# Reshaping a nanobody against a bacterial cofactor biosynthesis protein

The target is a bacterial dinitrogenase iron-molybdenum cofactor biosynthesis domain-containing protein, and the binder is a nanobody. All structures and binding effects here are model predictions, not experimental findings.

Target sequence: MNPLIAVTSQNRKTVTSHAGLCRKFWLYPIENGMPGERRLVELAKDESFRATPGGLPAALTGITAFISQGMGQGMLMRLQRMGVQGWITAEADPDAAVQAFLRGEASAQPEEHGPEQDHDHEDEDED

Starting nanobody: EVQLLESGGGLVQAGDSLRLSCAASGRTYSIIMMGWFRQAPGKEREFVAAINFVFRSTYYADSVKGRFTISRDNAKNTVYLQMNSLKPEDTAIYYCAASVSGKIGPPSDESDYDYWGQGTQVTVSS

This is the structural model for those sequences.
């Protein structure tokens, strides 16, 4: 099967800054090395990364890469065990993020103390 | 930082098969490509095979096509080189290499690989 790239996009317009709570994703099939027509998928009510430990939510079955503006080392290791390439983009536009990934641009570094730490007491906005 | 450990080398007869393994440890989620290179005595190190994790594609030197197969264990941080129909000219030290950079250059270019193992000897006798 051709590569299938998921991009986190909770607001459906920009890449989500924090992968772990995102429920909406653009899926990009890659055809002849180029992105095809993207489609939006949304996790089912009872789906989440937290609800599927050690696996992928069903809506993301078949992805080969997973792109967000931020995720922790734990998420990256989880994706790797599933054979999915995690990649952290600086791009805000989902189409641009996919193009940068396919050009082989370097991933940004993961957060060492990802979303599981609790020093986030003034977290009215993630960004 | 990534560490690579090759295993599976040894002495075999021409026509035999051998499987090399390369186990990665450390920040393995950053790896985007892994490859095998080899160096025979008195020769320059040469490309053997690579697997690109982004495109899930495999690449081979002409001298090994049809005889060698590179593969990846998705559940482990390990790639394999299955070497069939071995010839005396396959005798070399085999090195595993990994790229963690965003540059996805030619798989045969040593400068695109950031981490290297210490190598494992393969000796094929007549």
């Amino acid at each position: 099967m051709n590569p299938l790239i998921a991009v986190t996009s909770q607001n459906r317009k920009t890449v989500t800054s924090h992968a772990g709570l995102c429920r909406k994703f653009w899926l990009y099939p890659i055809e002849n090395g180029m992105p095809g027509e993207r489609r939006l998928v949304e996790l089912a009510k009872d789906e989440s990364f937290r609800a599927t430990p050690g696996g992928l939510p069903a809506a993301l079955t078949g992805i080969t890469a997973f792109i967000s503006q931020g995720m922790g080392q734990g998420m990256l290791m989880r994706l790797q065990r599933m054979g999915v390439q995690g990649w952290i983009t600086a791009e805000a536009d989902p189409d641009a993020a996919v193009q940068a990934f396919l050009r082989g641009e370097a991933s940004a570094q993961p957060e060492e103390h990802g979303p599981e730490q609790d020093h986030d007491h003034e977290d009215e906005d993630e960004d | 930082e990534v560490q690579l450990l090759e295993s599976g080398g040894g002495l075999v007869q021409a026509g035999d098969s051998l499987r090399l393994s390369c186990a990665a440890s450390g920040r393995t989620y950053s790896i985007i490509m892994m490859g095998w290179f080899r160096q025979a005595p008195g020769k320059e190190r040469e490309f053997v095979a690579a697997i690109n994790f982004v495109f899930r594609s495999t690449y081979y030197a002409d001298s090994v096509k049809g005889r060698f197969t590179i593969s990846r264990d998705n559940a482990k941080n390990t790639v394999y080189l299955q070497m069939n129909s071995l010839k005396p000219e396959d005798t070399a030290i085999y090195y595993c290499a990994a790229s963690v950079s965003g540059k996805i250059g030619p798989p045969s270019d040593e400068s695109d690989y950031d981490y290297w193992g210490q190598g494992t000897q393969v000796t094929v006798s007549s």

Numbering runs sequentially along each chain, without an antibody scheme. The nanobody's CDR1 lays Tyr29 against a target helix bearing Gln73, Leu76 and Met77, while its Thr28 and framework Asn77 hydrogen-bond to that helix's Gln80. In CDR2, Val54 and Phe55 meet Phe101 and Leu102 on another target helix. CDR3 forms backbone hydrogen bonds with the target loop at Gly104 and Glu105.

## 1. Ile32 to Ala, Ile104 to Leu

Introduced together, Ile32 to Ala and Ile104 to Leu improve predicted binding. In CDR1, position 32 only grazes target Gln85, before and after. In CDR3, position 104 leaves target Gly104 to brush Gly33 and Leu102. The binder's Tyr29 and Ser101 gain hydrogen bonds to target Gln80 and Gly104, respectively, suggesting that the loops resettle. Both swaps carry forward.

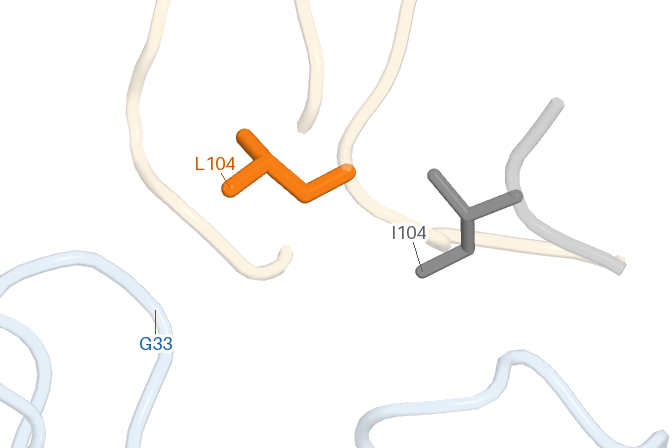
Ile104 to Leu near target Gly33, old binder overlaid on the new pose, with the old side chain gray, the new orange and target residues blue. Each close-up shows one of several predicted models, with close polar atoms joined by dashes; only those that persist from model to model count as bonds in the text.

## 2. Tyr29 to Asp, Ser101 to Pro

The mutant with Tyr29 to Asp and Ser101 to Pro is a far weaker predicted hit than the best design so far, and cannot be placed reliably. Aspartate puts charge where a ring covered target Leu76 and Met77, while proline removes the hydroxyl that bonded to target Gly104. Either could be responsible.

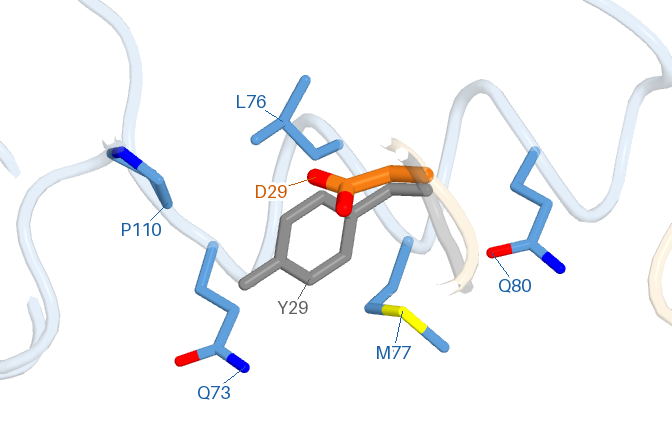
Tyr29 to Asp, overlaid on the earlier pose, near target Gln73, Leu76 and Met77.

## 3. Ile31 to Asn, Arg56 to Ser

In this binder, Ile31 to Asn with Arg56 to Ser sharply reduces modelled binding, leaving the pose uncertain. Ile31 bonded to target Gln85 through its backbone, which asparagine could also do. Serine, however, is probably too short to replace arginine's reach to target Thr64 and Gly83.

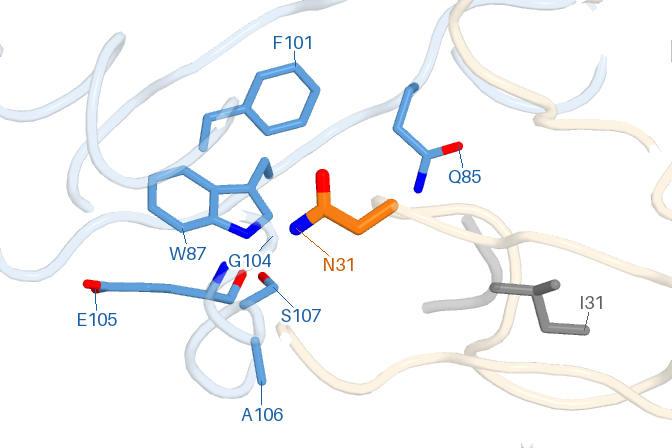
Ile31 to Asn, overlaid on the earlier pose, near target Gln85, Trp87 and Phe101.

## 4. Gly102 to Leu

Gly102 to Leu is predicted to be a large improvement on the best design so far. This CDR3 glycine only skimmed target Gly104, whereas leucine nestles against target Phe101 and Leu102, plausibly burying hydrophobic surface that glycine could not cover.

The rest of the binder adjusts. Val54 gains a backbone hydrogen bond to target Thr64 and contact with Gln85, and Phe55 shifts from target Gly33 to Pro3. The backbones of Tyr29 and Ile31 lose bonds to target Gln80 and Gln85, respectively. The swap is kept.

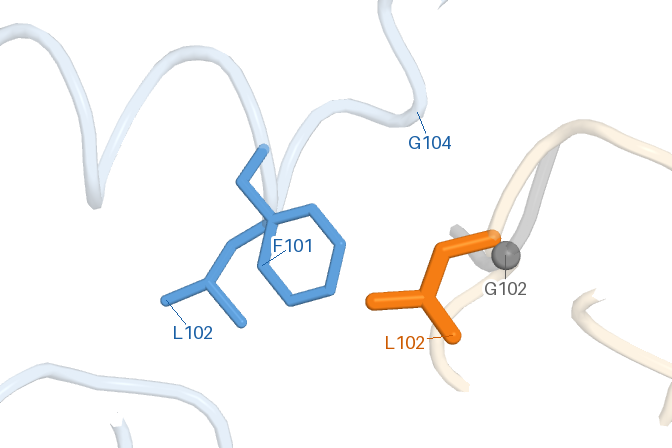
Gly102 to Leu beside target Phe101, Leu102 and Gly104.

## 5. Tyr29 to Leu, Arg56 to Phe, Leu102 to Val

Combining Tyr29 to Leu, Arg56 to Phe and Leu102 to Val greatly weakens predicted affinity, and no dependable pose emerges. The side chains facing both target helices shrink, and a rigid ring replaces the flexible arginine at target Thr64. Hydrophobicity alone seems insufficient.

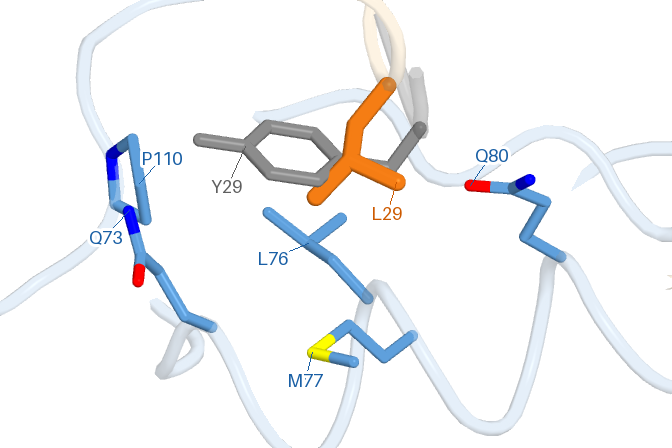
Tyr29 to Leu near target Gln73, Leu76 and Met77.

## 6. Phe53 to Trp

With Phe53 to Trp, computed binding deteriorates sharply relative to the best design so far. Both rings make only glancing contact with target Gln85, so the contacts do not explain the drop. The larger indole may disturb CDR2's shape.

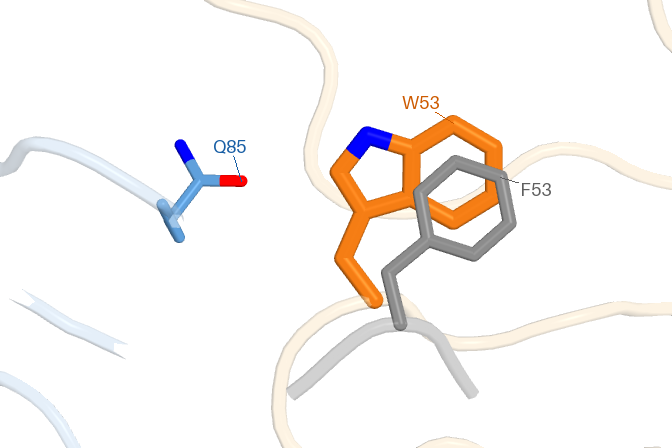
Phe53 to Trp near target Gln85.

## 7. Val54 to Tyr, Phe55 to Trp, Ser101 to Thr

Introducing Val54 to Tyr, Phe55 to Trp and Ser101 to Thr severely impairs predicted binding, with no trustworthy placement. Val54 sat against target Gln85 and Phe101, and Phe55 against Pro3 and Leu102. Enlarging both may overcrowd the site, though threonine could also upset the bond to target Gly104.

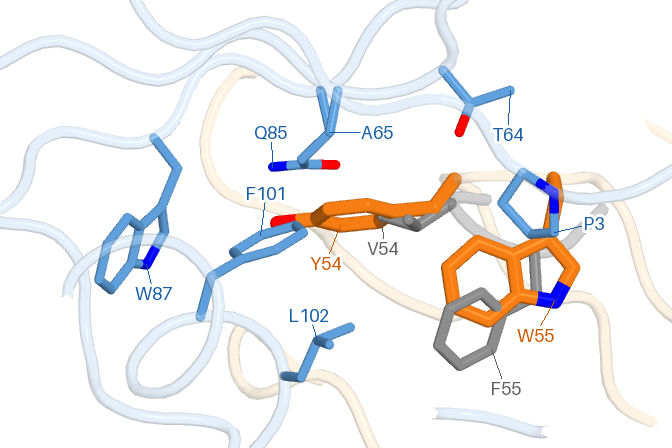
Val54 to Tyr and Phe55 to Trp, overlaid on the earlier pose, near target Pro3, Gln85, Phe101 and Leu102.

## 8. Arg27 to Lys

The Arg27 to Lys mutant is a predicted hit comparable to the best design so far. The CDR1 arginine brushed target Gln73, Gln109 and Pro110; lysine keeps the charge and hydrogen-bonds to Gln109. That bond brings no evident gain, and arginine stays.

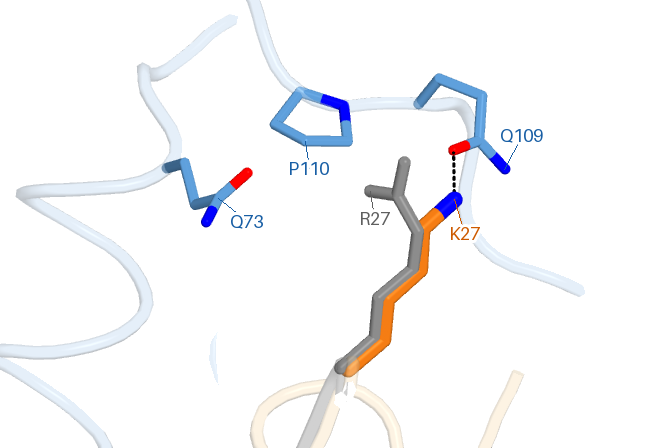
Arg27 to Lys near target Gln73, Gln109 and Pro110.

## 9. Tyr29 to Lys, Arg56 to Tyr, Leu104 to Gly

Together, Tyr29 to Lys, Arg56 to Tyr and Leu104 to Gly strongly reduce expected binding and leave the docking unresolved. Lysine seems a poor cover for target Leu76 and Met77, but the changes at target Thr64 and in CDR3 may contribute too.

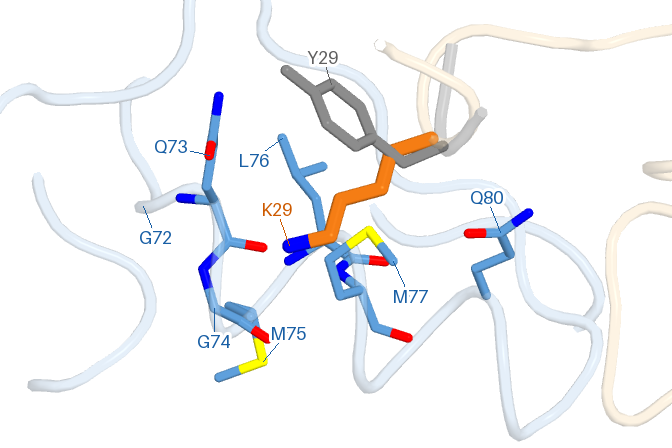
Tyr29 to Lys, overlaid on the earlier pose, near target Gln73, Leu76 and Met77.

## 10. Thr28 to Val, Phe53 to Thr

Thr28 to Val with Phe53 to Thr is a predicted step back from the best design so far. Valine resembles threonine without the hydroxyl: it rests against target Met77 and Gln80, but the hydrogen bonds to Gln80 disappear. Thr53 only skims target Thr64, Gly83 and Gln85, while binder Val54 adds contact with Ala65. The lost bonds are a plausible cause, though not an isolated one.

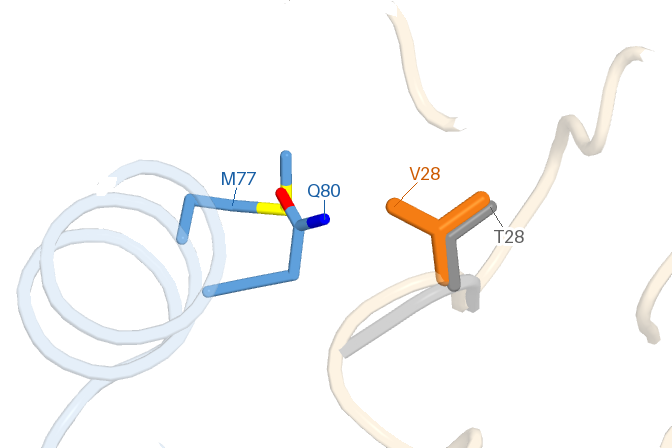
Thr28 to Val beside target Met77 and Gln80.

## 11. Val54 to Ile

Val54 to Ile greatly weakens modelled affinity. Isoleucine retains the backbone bond to target Thr64 and still meets Gln85 and Phe101, so no lost contact accounts for this. The site may lack room for even one more carbon.

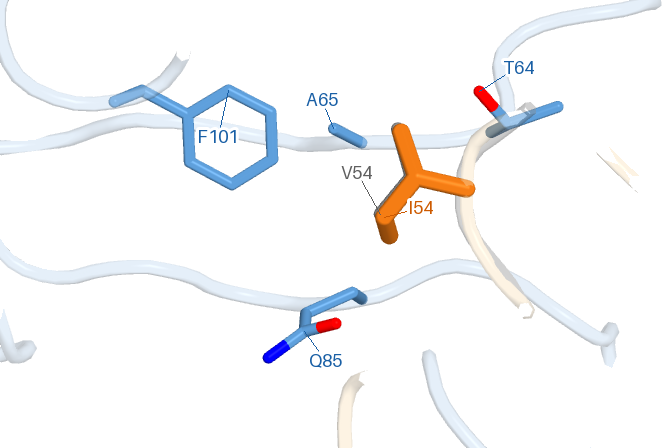
Val54 to Ile among target Thr64, Ala65, Gln85 and Phe101.

## 12. Arg56 to Lys, Ser101 to Gly, Leu104 to Pro

With Arg56 to Lys, Ser101 to Gly and Leu104 to Pro, predicted binding remains about level with the best design so far. Lysine keeps contact with target Thr64 and bonds to Gly83's backbone, and binder Ile31 regains its bond to Gln85. Both CDR3 positions lose their target contacts, so gains and losses may cancel. None of the swaps is kept.

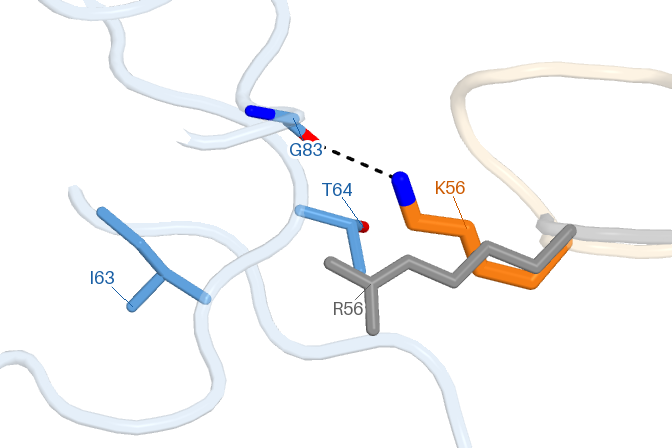
Arg56 to Lys near target Ile63, Thr64 and Gly83.

## 13. Thr28 to Leu, Val54 to Tyr, Leu102 to His

Introducing Thr28 to Leu, Val54 to Tyr and Leu102 to His badly impairs computed binding, and the pose becomes unreliable. The mutant removes the hydroxyl facing target Gln80, adds bulk beside Gln85, and brings a polar ring to Phe101 and Leu102. Any of these could hurt.

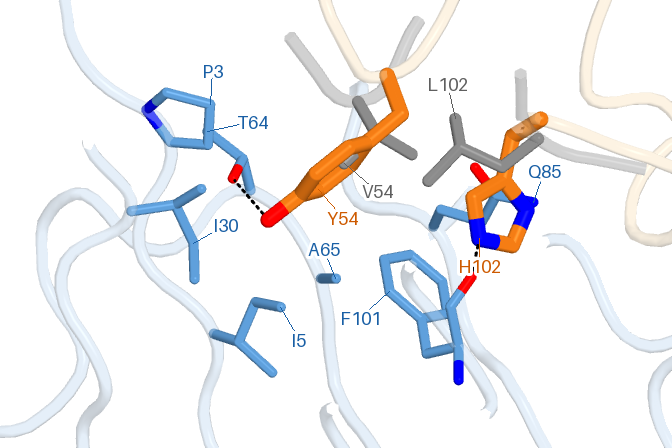
Val54 to Tyr and Leu102 to His near target Thr64, Gln85 and Phe101.

## 14. Phe55 to Leu, Ser99 to Ala, Ser101 to Arg

The mutant with Phe55 to Leu, Ser99 to Ala and Ser101 to Arg is a stronger predicted hit than the best design so far. Arg101 trades serine's hydrogen bond for contact along target Gly104 and Ala106, and binder Leu104 settles against target Leu102. Leu55 touches the target more lightly than phenylalanine did, grazing Pro3 and Ile30, while position 99 still makes no lasting contact. A snugger CDR3 may explain the gain, but no swap earns individual credit. All three carry forward.

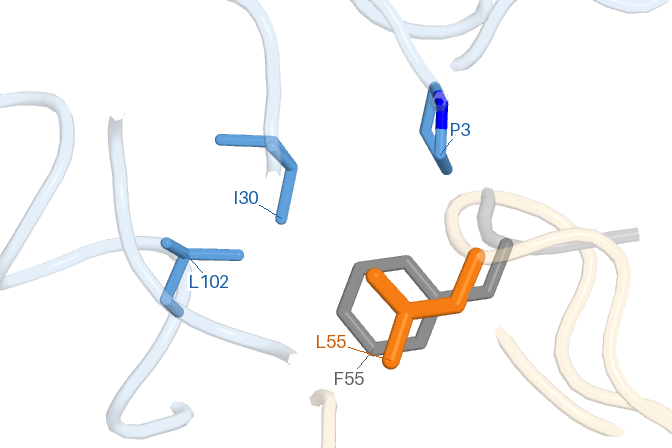
Phe55 to Leu near target Pro3, Ile30 and Leu102.

## 15. Arg27 to Lys in the updated binder

In this binder, Arg27 to Lys does not appreciably alter predicted binding. Here arginine hydrogen-bonds to target Gln109 and lysine merely brushes it, while binder Thr28 loses a bond to Gln80. The Gln109 bond appears dispensable. Arginine stays.

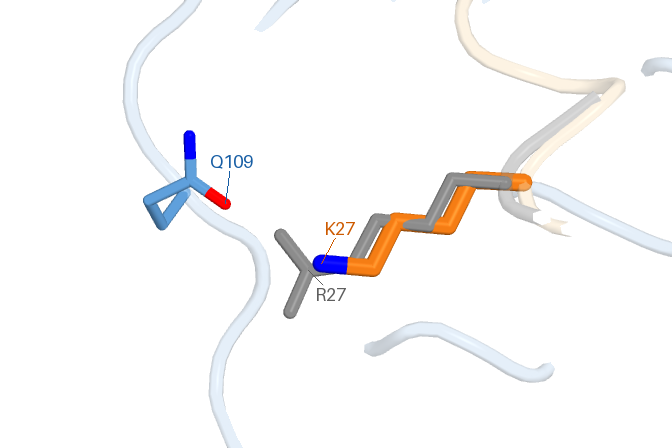
Arg27 to Lys near target Gln109.

## 16. Leu102 to Phe

Leu102 to Phe brings essentially no predicted change from the best design so far. The ring covers target Phe101 and Leu102 as leucine did, suggesting that either large hydrophobe fits. Binder Arg56 gains a bond to target Gly83, while Tyr29 and Leu104 lose contact with target Gln80 and Leu102, respectively. Leucine remains.

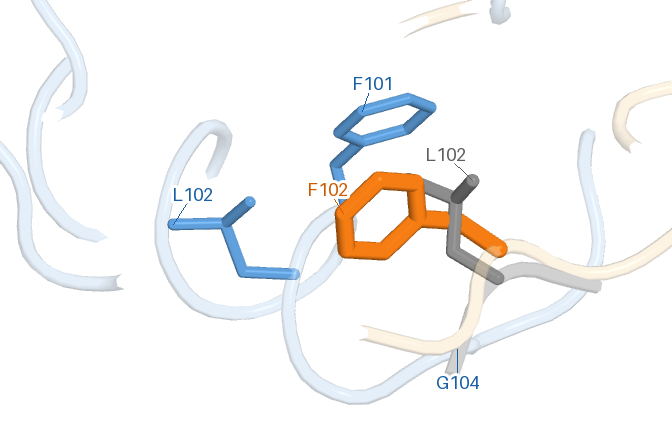
Leu102 to Phe beside target Phe101, Leu102 and Gly104.

## 17. Ser30 to Asn, Ala32 to Leu, Arg101 to Tyr

Combining Ser30 to Asn, Ala32 to Leu and Arg101 to Tyr greatly weakens expected affinity. Asn30 loses serine's light touch on target Gln85. Leu32 now presses against target Gln85 and Phe101, and binder Phe53 also closes on Gln85. Tyr101 keeps target Gly104 but misses Ala106, and binder Tyr29 loses Gln80. The added contacts may reflect crowding, although the cause is unresolved.

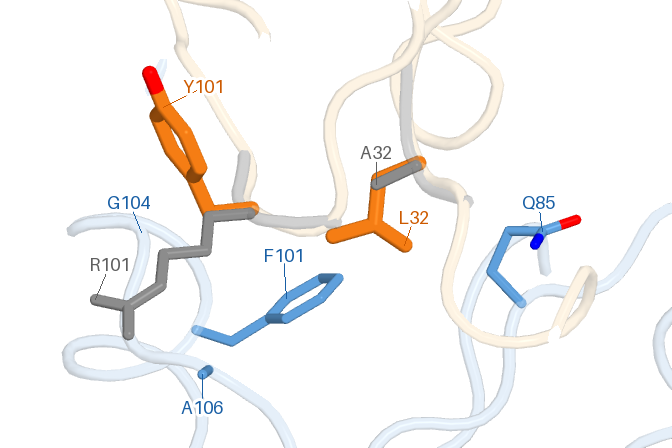
Arg101 to Tyr and Ala32 to Leu near target Gln85, Phe101, Gly104 and Ala106.

## What this target wants

The best design overall is mutant 14, which carries Ala32, Leu55, Ala99, Arg101, Leu102 and Leu104. It has a confidently modelled interface and is predicted to bind far better than the start.

Final nanobody: EVQLLESGGGLVQAGDSLRLSCAASGRTYSIAMMGWFRQAPGKEREFVAAINFVLRSTYYADSVKGRFTISRDNAKNTVYLQMNSLKPEDTAIYYCAAAVRLKLGPPSDESDYDYWGQGTQVTVSS

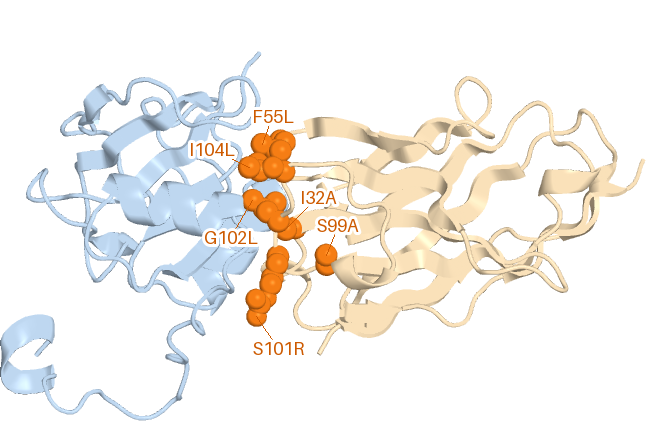
The final complex, target pale blue and binder pale orange, with side chains that differ from the start as orange spheres.

The predictions most clearly favor a large hydrophobe, leucine or phenylalanine, at binder position 102 against target Phe101 and Leu102. They also favor keeping the compact Val54 beside target Gln85 and Phe101, with Phe53 next to it.

Support elsewhere comes from combined swaps and is less certain. It points to Tyr29 over target Leu76 and Met77, Thr28's hydroxyl at target Gln80, and a long, basic side chain at position 56 beside target Thr64. Arg101 along the target's Gly104 loop and Leu104 beside its Leu102 belong to the favored combination. Position 27 accepts arginine or lysine.

The main thing the predictions advise against is extra bulk around target Gln85, at binder positions 53, 54 and possibly 32. Replacing Tyr29 also looks risky, since every mutant lacking it loses a reliable pose.